The target is large ribosomal subunit protein uL1: MAIGKRLNKAREGVDREKLYPLAEAIKMVKERAKAKFDETIEVAINLGVDPRHADQMVRGVVTLPNGTGRTLRVGVFARGAKADEAKAAGADVVGAEDLVEKVQNGSIDFDRCIATPDMMPLVGRLGKVLGPRGLMPNPKIGTVTMDVTGAVKGAKGGSVEFRVEKAGILQAGVGKASFSEEKLVENIKALADAVSKAKPAGSKGTYIQRVAVSSTMGPGVKVEPGTILG

The starting nanobody, numbered sequentially like the target: DVQLVESGGGLVQPGGSLRLSCAASGFTISTRWTGWFRQAPGKEREFIGSIFSDDGIKFYAVSEKGRFTISRDNSKNTLYLQMNSLRPEDTAVYYCAAVDDERLYEEDYWGQGTLVTVSS

In silico complex, binder last:
Amino acid sequence: MAIGKRLNKAREGVDREKLYPLAEAIKMVKERAKAKFDETIEVAINLGVDPRHADQMVRGVVTLPNGTGRTLRVGVFARGAKADEAKAAGADVVGAEDLVEKVQNGSIDFDRCIATPDMMPLVGRLGKVLGPRGLMPNPKIGTVTMDVTGAVKGAKGGSVEFRVEKAGILQAGVGKASFSEEKLVENIKALADAVSKAKPAGSKGTYIQRVAVSSTMGPGVKVEPGTILG
Amino acid sequence: DVQLVESGGGLVQPGGSLRLSCAASGFTISTRWTGWFRQAPGKEREFIGSIFSDDGIKFYAVSEKGRFTISRDNSKNTLYLQMNSLRPEDTAVYYCAAVDDERLYEEDYWGQGTLVTVSS
């Protein structure tokens, strides 16, 4: 992995060992987001969990008060009337066996995936493709549902999925560099609240251990964890 | 070896009741999405209901209108379908299915089916 001149220059003035208050960290990240496109602002949270244990997995969905700044493409696995409902609600792709075949061949033209329960035998075949991408539908977070209209509208309304990875790290996009500092702070606090409420019963010790924010092409800035709460 | 074996099918009078069983082997039934489908002659396979591994969340097809109840007995590793107020149009081969939904949903499994005939 090569570090370019842009990243080296962006690191000037960032104390890599200092924990900054959230608002200051956001300002620093926004100031350094100088790519020619509107960069995504991401948060990484190290959680005190071992997600290999079933009772320590952290996963959920949160609606960000200011949206993500992304236009999300929504894919729905459904048949018949439920497929028609999905299309009417604004789903970008809808299908059954035909959509399964497209996904198996590597064509994943959606950022969120919803399924009706009857589609699970077909969708289950896609675990190797959808699983690593965090796209497998799940009833616990509302992506397996009979209420297709509500699920599609929710996904397009600025919801973000979060889940902890094997290393105990949770990452989520919380807006664009063009968002105001206040909007990004509000979004990050909403995410932090949702993550706190998802604390697993098997978690021991400090739950939210480390926090960092970054833009797509910019350096990470460490955040004082207490400033993302409340 | 993962296997699903349906049983309990047979001939029943209209208005009667029947309980189908799906015995699972090679996996623990509570760790997977499990469900029932049926296929009448000349028709497409129809979803009846399912139960998920997580909180045991259940879904039913709208058409069943409360006549059918899905359940599982984890100690017997068995999925059940209780069918009440049976009608001739419930005549079909009934299948159970399972999908590994605990990790990466890698494969689906189906039973051989059990025939239910509802007639006078």
């Amino acid at each position: 992995m090569a570090i370019g001149k842009r990243l080296n220059k962006a690191r000037e003035g960032v104390d890599r060992e200092k924990l900054y208050p959230l608002a200051e960290a956001i300002k620093m990240v926004k100031e350094r987001a100088k790519a020619k496109f509107d960069e995504t602002i991401e948060v990484a949270i190290n959680l005190g969990v071992d997600p290999r244990h079933a009772d320590q997995m952290v996963r959920g969905v949160v609606t960000l008060p200011n949206g993500t700044g992304r236009t999300l493409r929504v894919g729905v696995f459904a048949r018949g009337a439920k497929a028609d409902e999905a299309k009417a609600a604004g789903a970008d792709v809808v299908g059954a066996e035909d959509l399964v075949e497209k996904v198996q061949n590597g064509s994943i033209d959606f950022d969120r995936c919803i399924a009706t329960p009857d589609m699970m035998p077909l969708v289950g075949r896609l675990g190797k493709v959808l699983g690593p991408r965090g796209l497998m539908p799940n009833p616990k977070i509302g992506t397996v549902t009979m209420d297709v209209t509500g699920a599609v509208k929710g996904a397009k309304g600025g919801s973000v999925e979060f889940r902890v990875e094997k290393a105990g790290i949770l990452q989520a996009g919380v807006g664009k560099a063009s968002f105001s500092e206040e909007k990004l702070v509000e979004n990050i606090k909403a995410l932090a609240d949702a993550v706190s409420k998802a604390k697993p019963a098997g978690s021991k010790g400090t739950y939210i251990q480390r926090v960092a924010v970054s833009s797509t092409m910019g350096p990470g800035v460490k955040v004082e964890p207490g400033t993302i709460l409340g | 070896d993962v296997q699903l074996v349906e049983s309990g099918g047979g001939l029943v009078q209209p208005g009667g009741s029947l309980r189908l069983s799906c015995a699972a082997s090679g996996f623990t039934i509570s760790t997977r999405w499990t469900g029932w489908f049926r296929q009448a002659p000349g028709k497409e396979r129809e979803f009846i209901g399912s139960i998920f591994s997580d909180d045991g969340i259940k879904f039913y097809a709208v058409s069943e209108k409360g006549r059918f109840t899905i359940s599982r007995d984890n100690s017997k590793n068995t999925l059940y379908l209780q069918m009440n107020s049976l009608r001739p149009e419930d005549t079909a081969v009934y299948y159970c299915a399972a999908v590994d939904d605990e990790r990466l949903y890698e494969e689906d499994y189906w039973g051989q089916g059990t025939l239910v005939t509802v007639s006078s």

Every structure and binding outcome here is a computed prediction, not a measurement.

Binder Asp101 in CDR3 has no steady target contact, while Glu106 rests against target Lys128. What does Asp101→Leu + Glu106→Ala do?

Result: The variant outperforms the start in silico and becomes the baseline. Leu101 packs against target Met120, and Ala106 grazes target Gly124 and Arg125. The new hydrophobic contact is a plausible cause, though neither mutation is tested alone.

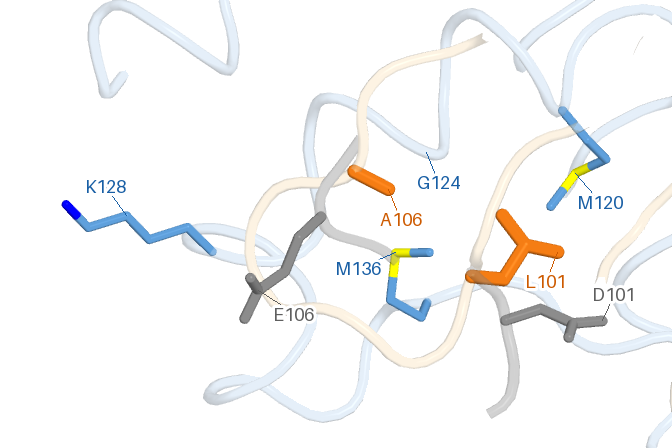
Asp101→Leu + Glu106→Ala near target Met120, Gly124 and Lys128, with old side chains gray, new ones orange and target residues blue. Only one of the repeated predictions is pictured each time, with dashes for its possible hydrogen bonds; some don't hold up in repeat predictions, and the text doesn't count them.

Leu101 touches target Met120, and Leu104 lies against target Lys128, sharing a backbone hydrogen bond with it. How does Leu101→Ile + Leu104→Phe compare?

Result: It comes out behind in the prediction, so the baseline stands. Ile101 touches target Met120 and Met136; Phe104 keeps the hydrogen bond but packs against target Gly131. Both remain hydrophobic, so their shapes may fit less well.

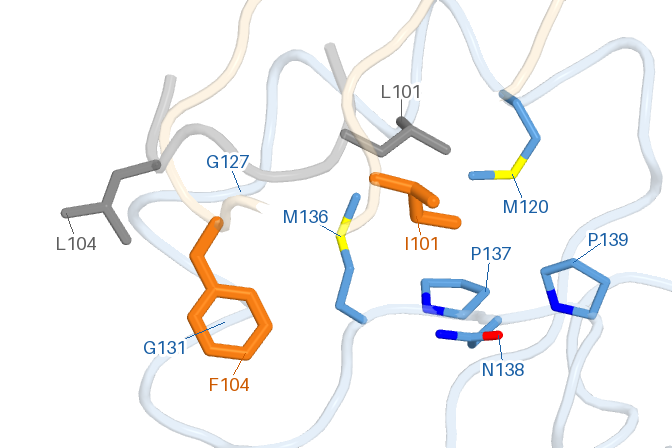
Leu101→Ile + Leu104→Phe near target Met120, Gly131 and Met136.

Val99 sits on target Pro121, and Tyr105 brushes target Lys128. What follows from Val99→Gly + Tyr105→Glu?

Result: This is a far poorer predicted binder and is dropped. It cannot be placed reliably on the target. Glycine may cost the proline contact and loosen CDR3, but this pair alone cannot separate the mutations.

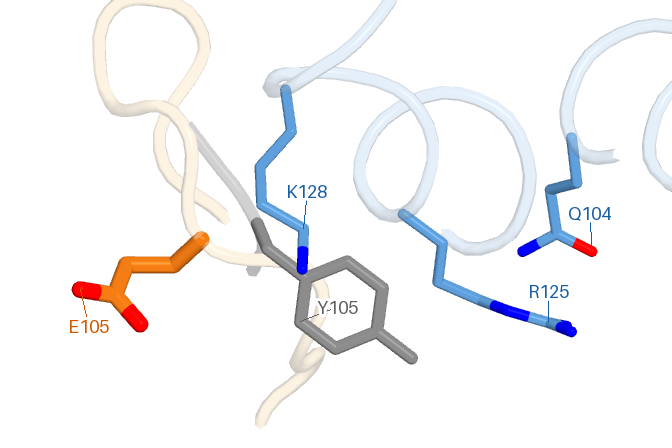
Tyr105→Glu beside target Gln104, Arg125 and Lys128.

With Leu101 on target Met120 and Leu104 on target Lys128, how does Leu101→Trp + Leu104→Gln fare?

Result: It underperforms heavily in silico, leaving the baseline unchanged. No dependable binding arrangement emerges. Tryptophan may be too bulky beside target Met120, although the glutamine could also contribute.

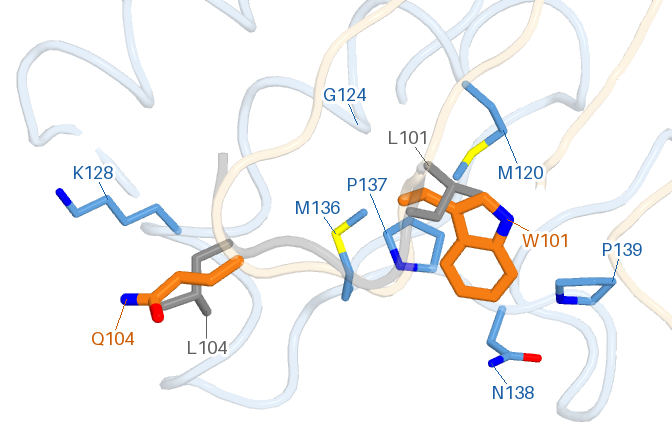
Leu101→Trp + Leu104→Gln near target Met120, Lys128 and Met136.

Arg32 in CDR1 has no lasting target contact, while Leu104 hydrogen-bonds to the backbone of target Lys128. What about Arg32→Tyr + Leu104→Asp?

Result: The variant is expected to be a stronger binder, and both mutations carry forward. Tyr32 likewise makes no steady contact. Asp104 lies against target Lys128 and forms backbone hydrogen bonds with it and Gly127; elsewhere, binder Asp55 gains a salt bridge to target Lys140. Aspartate may suit the nearby positive charge and settle the loop, though an indirect effect of Tyr32 remains possible.

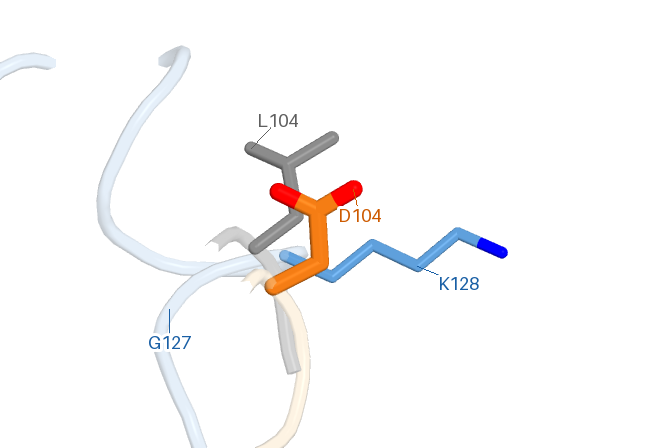
Leu104→Asp beside target Gly127 and Lys128.

Phe59 in CDR2 nestles among target Pro117, Pro139, Val144 and Thr145, and Asp104 bonds to the target backbone at Gly127 and Lys128. What does Phe59→Trp + Asp104→Val change?

Result: The prediction puts it far behind, and the baseline stays. The binder shifts: Trp59 meets target Pro117, Thr145 and Met146, while Val104 trades the hydrogen bonds for contact with target Gly131 and Pro132. Binder Phe52 loses target Met120 and Val144. The larger ring, the lost backbone anchor or both probably disturb the fit, despite new contacts elsewhere.

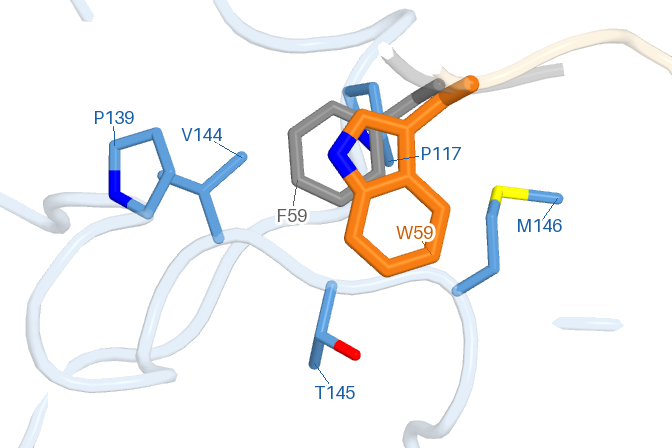
Phe59→Trp among target Pro117, Pro139, Val144, Thr145 and Met146.

Ile57 in CDR2 touches target Pro139, and Val99 touches target Pro121. Where does Ile57→Tyr + Val99→Met rank?

Result: A much weaker binder is expected, so neither mutation is kept. Both proline contacts survive, with Tyr57 also reaching target Lys140 and Met99 reaching target Met120 and Gly124. These contacts do not explain the drop; touching more residues need not mean fitting better.

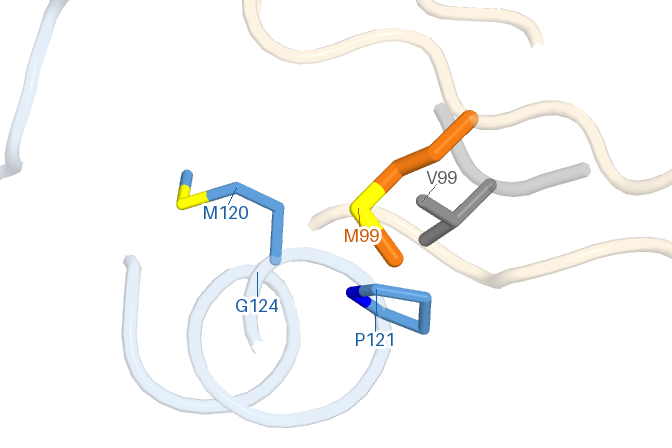
Val99→Met beside target Met120, Pro121 and Gly124.

Asp55 in CDR2 forms a salt bridge with target Lys140, while Leu101 covers target Met120. How does Asp55→Gln + Leu101→Ser perform?

Result: In silico it greatly underperforms the baseline, which is retained. Gln55 still touches target Lys140 but has no charge to pair with it, and Ser101 makes no steady contact. Losing the salt bridge, the hydrophobic packing or both likely outweighs contacts gained elsewhere.

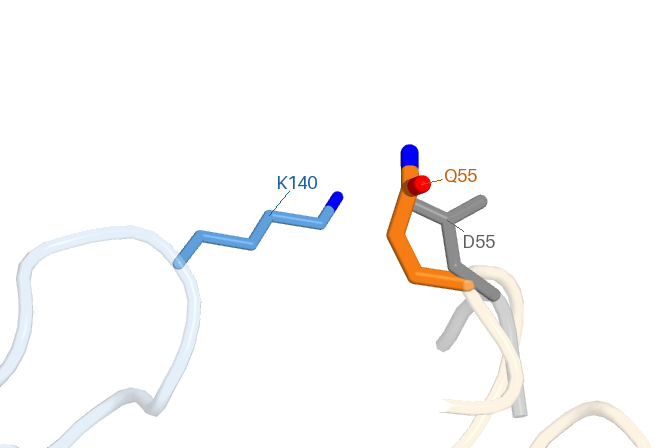
Asp55→Gln beside target Lys140.

Ile57 leans on target Pro139, and Leu101 on target Met120. What happens with Ile57→Val + Leu101→Lys?

Result: It is a much poorer predicted binder and is set aside. Its position on the target is uncertain. Lysine brings charge to a hydrophobic contact and valine shortens the reach toward the proline; either could hurt.

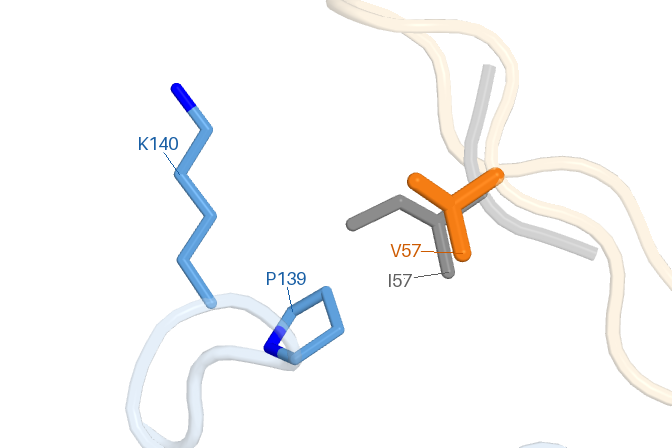
Ile57→Val, overlaid on the baseline pose, near target Pro139 and Lys140.

Leu101 meets target Met120, and Asp104 holds the target backbone at Gly127 and Lys128. What is the effect of Leu101→Glu + Asp104→Asn?

Result: The variant comes out far behind in the prediction and is discarded. No convincing complex forms in the model. Asparagine could in principle keep the backbone bonds, so suspicion falls on glutamate beside the methionine, though losing the charge of Asp104 may matter too.

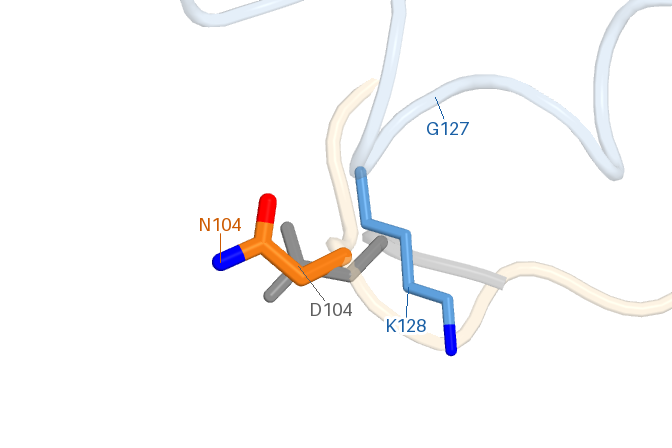
Asp104→Asn beside target Gly127 and Lys128.

Phe59 contacts target Pro117, Pro139, Val144 and Thr145, whereas Arg103 in CDR3 skims target Gly124 and Gly127. How does Phe59→Pro + Arg103→Lys do?

Result: It is expected to be a far weaker binder, and the baseline holds. The model finds no reliable placement. Proline removes a broad aromatic contact and constrains the backbone, making it a likelier cause than the conservative lysine mutation.

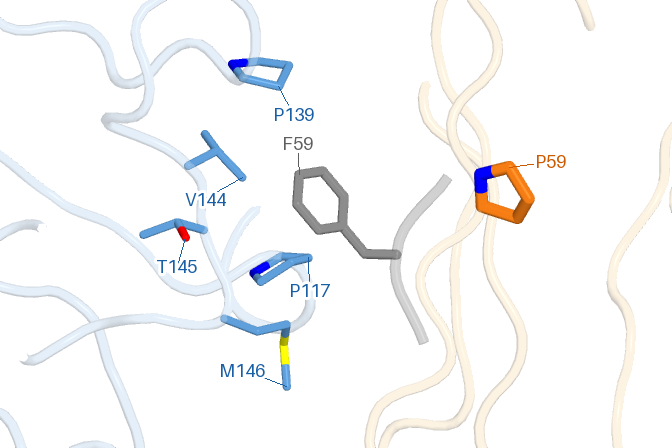
Phe59→Pro, overlaid on the baseline pose, among target Pro117, Pro139, Val144 and Thr145.

In CDR3, Glu102 has no stable target partner, and Tyr105 now rests on target Arg125. What comes of Glu102→Arg + Tyr105→Glu?

Result: This variant comes out ahead in the prediction and becomes the baseline. Arg102 also lacks a steady contact, while Glu105 lies against target Lys128. An acid may suit this basic stretch of helix, although no salt bridge appears for Glu105 and Arg102 could act indirectly. Since Glu105 is tolerated here, Val99→Gly is the likelier cause of the earlier loss with that pair.

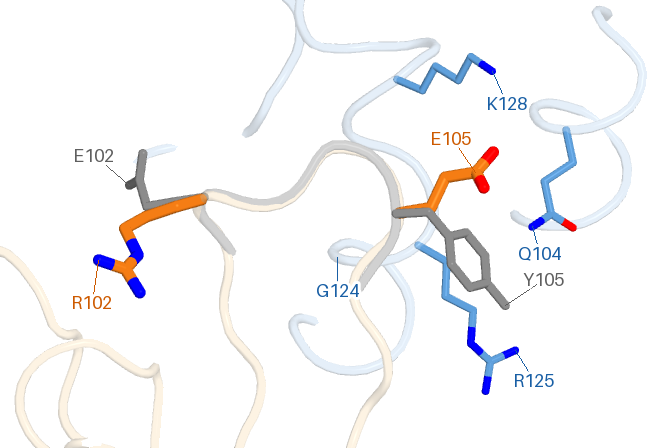
Glu102→Arg + Tyr105→Glu with target Gly124, Arg125 and Lys128.

Phe52 in CDR2 spans target Met120, Pro139 and Val144, and Arg103 lightly touches target Gly124 and Gly127. How does Phe52→Gly + Arg103→Trp compare?

Result: It underperforms by a wide margin in silico and is not adopted. No trustworthy pose is found. Removing the phenyl ring probably leaves a hydrophobic gap, and tryptophan may also crowd the target helix.

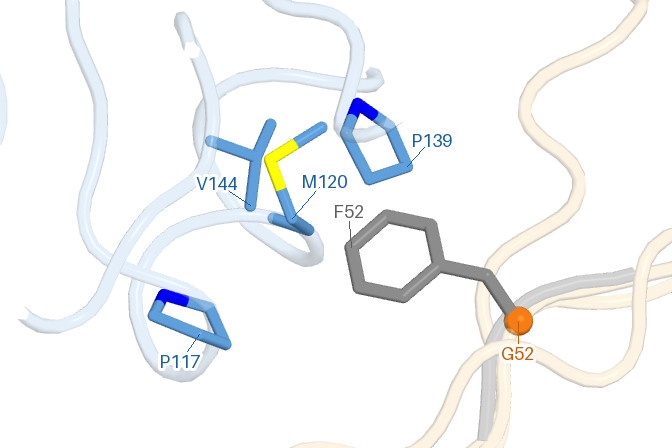
Phe52→Gly, overlaid on the baseline pose, near target Met120, Pro139 and Val144.

Asp55 pairs with target Lys140, while Asp108 in CDR3 touches target Pro121 and forms a salt bridge with target Arg125. What does Asp55→Trp + Asp108→Phe give?

Result: The outcome is a far poorer predicted binder, so the baseline remains. How it would sit on the target is unresolved. Neither aromatic side chain can form a salt bridge, which suggests that one or both charge pairs matter.

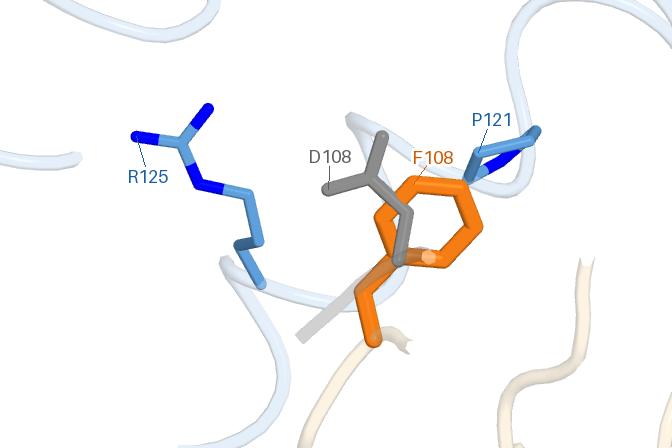
Asp108→Phe beside target Pro121 and Arg125.

The best design in the series, far ahead of the start in the prediction, carries Arg32→Tyr + Asp101→Leu + Glu102→Arg + Leu104→Asp + Tyr105→Glu + Glu106→Ala: DVQLVESGGGLVQPGGSLRLSCAASGFTISTYWTGWFRQAPGKEREFIGSIFSDDGIKFYAVSEKGRFTISRDNSKNTLYLQMNSLRPEDTAVYYCAAVDLRRDEAEDYWGQGTLVTVSS

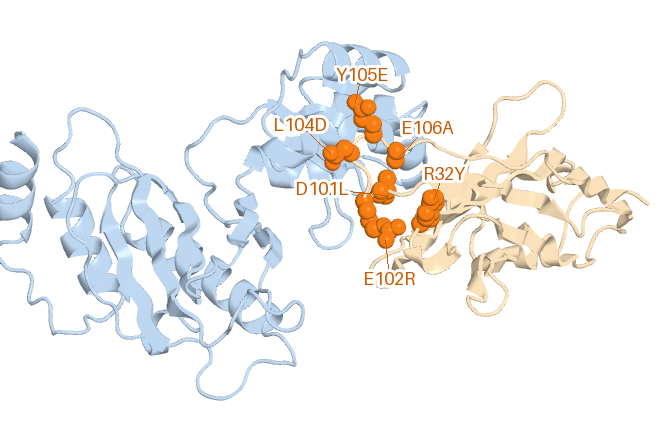
The whole final complex, with the target pale blue, the binder pale orange and side chains that differ from the start as orange spheres.

The predictions favor a closely fitted hydrophobic center over target Pro117, Met120, Pro121, Pro139 and Val144. The binder supplies it with aromatic Trp33, Phe52 and Phe59 and aliphatic Ile57, Val99 and Leu101, while framework Phe37 and Phe47 rest against target Asp118.

Around that center, they favor acids facing the target's basic residues: binder Asp55 at target Lys140, Asp108 at target Arg125, and Asp104 and Glu105 beside target Lys128. CDR3 also grips the helix through backbone hydrogen bonds, from Asp104 to target Gly127 and Lys128 and from the small Ala106 to target Gly124.

Because mutations come in pairs, individual effects remain inferences. Still, the predictions argue against removing the rings at binder positions 52 and 59, resizing residues 57, 59 or 99, placing a polar, charged or bulky residue at 101, and giving up the acids at 55, 104 and 108.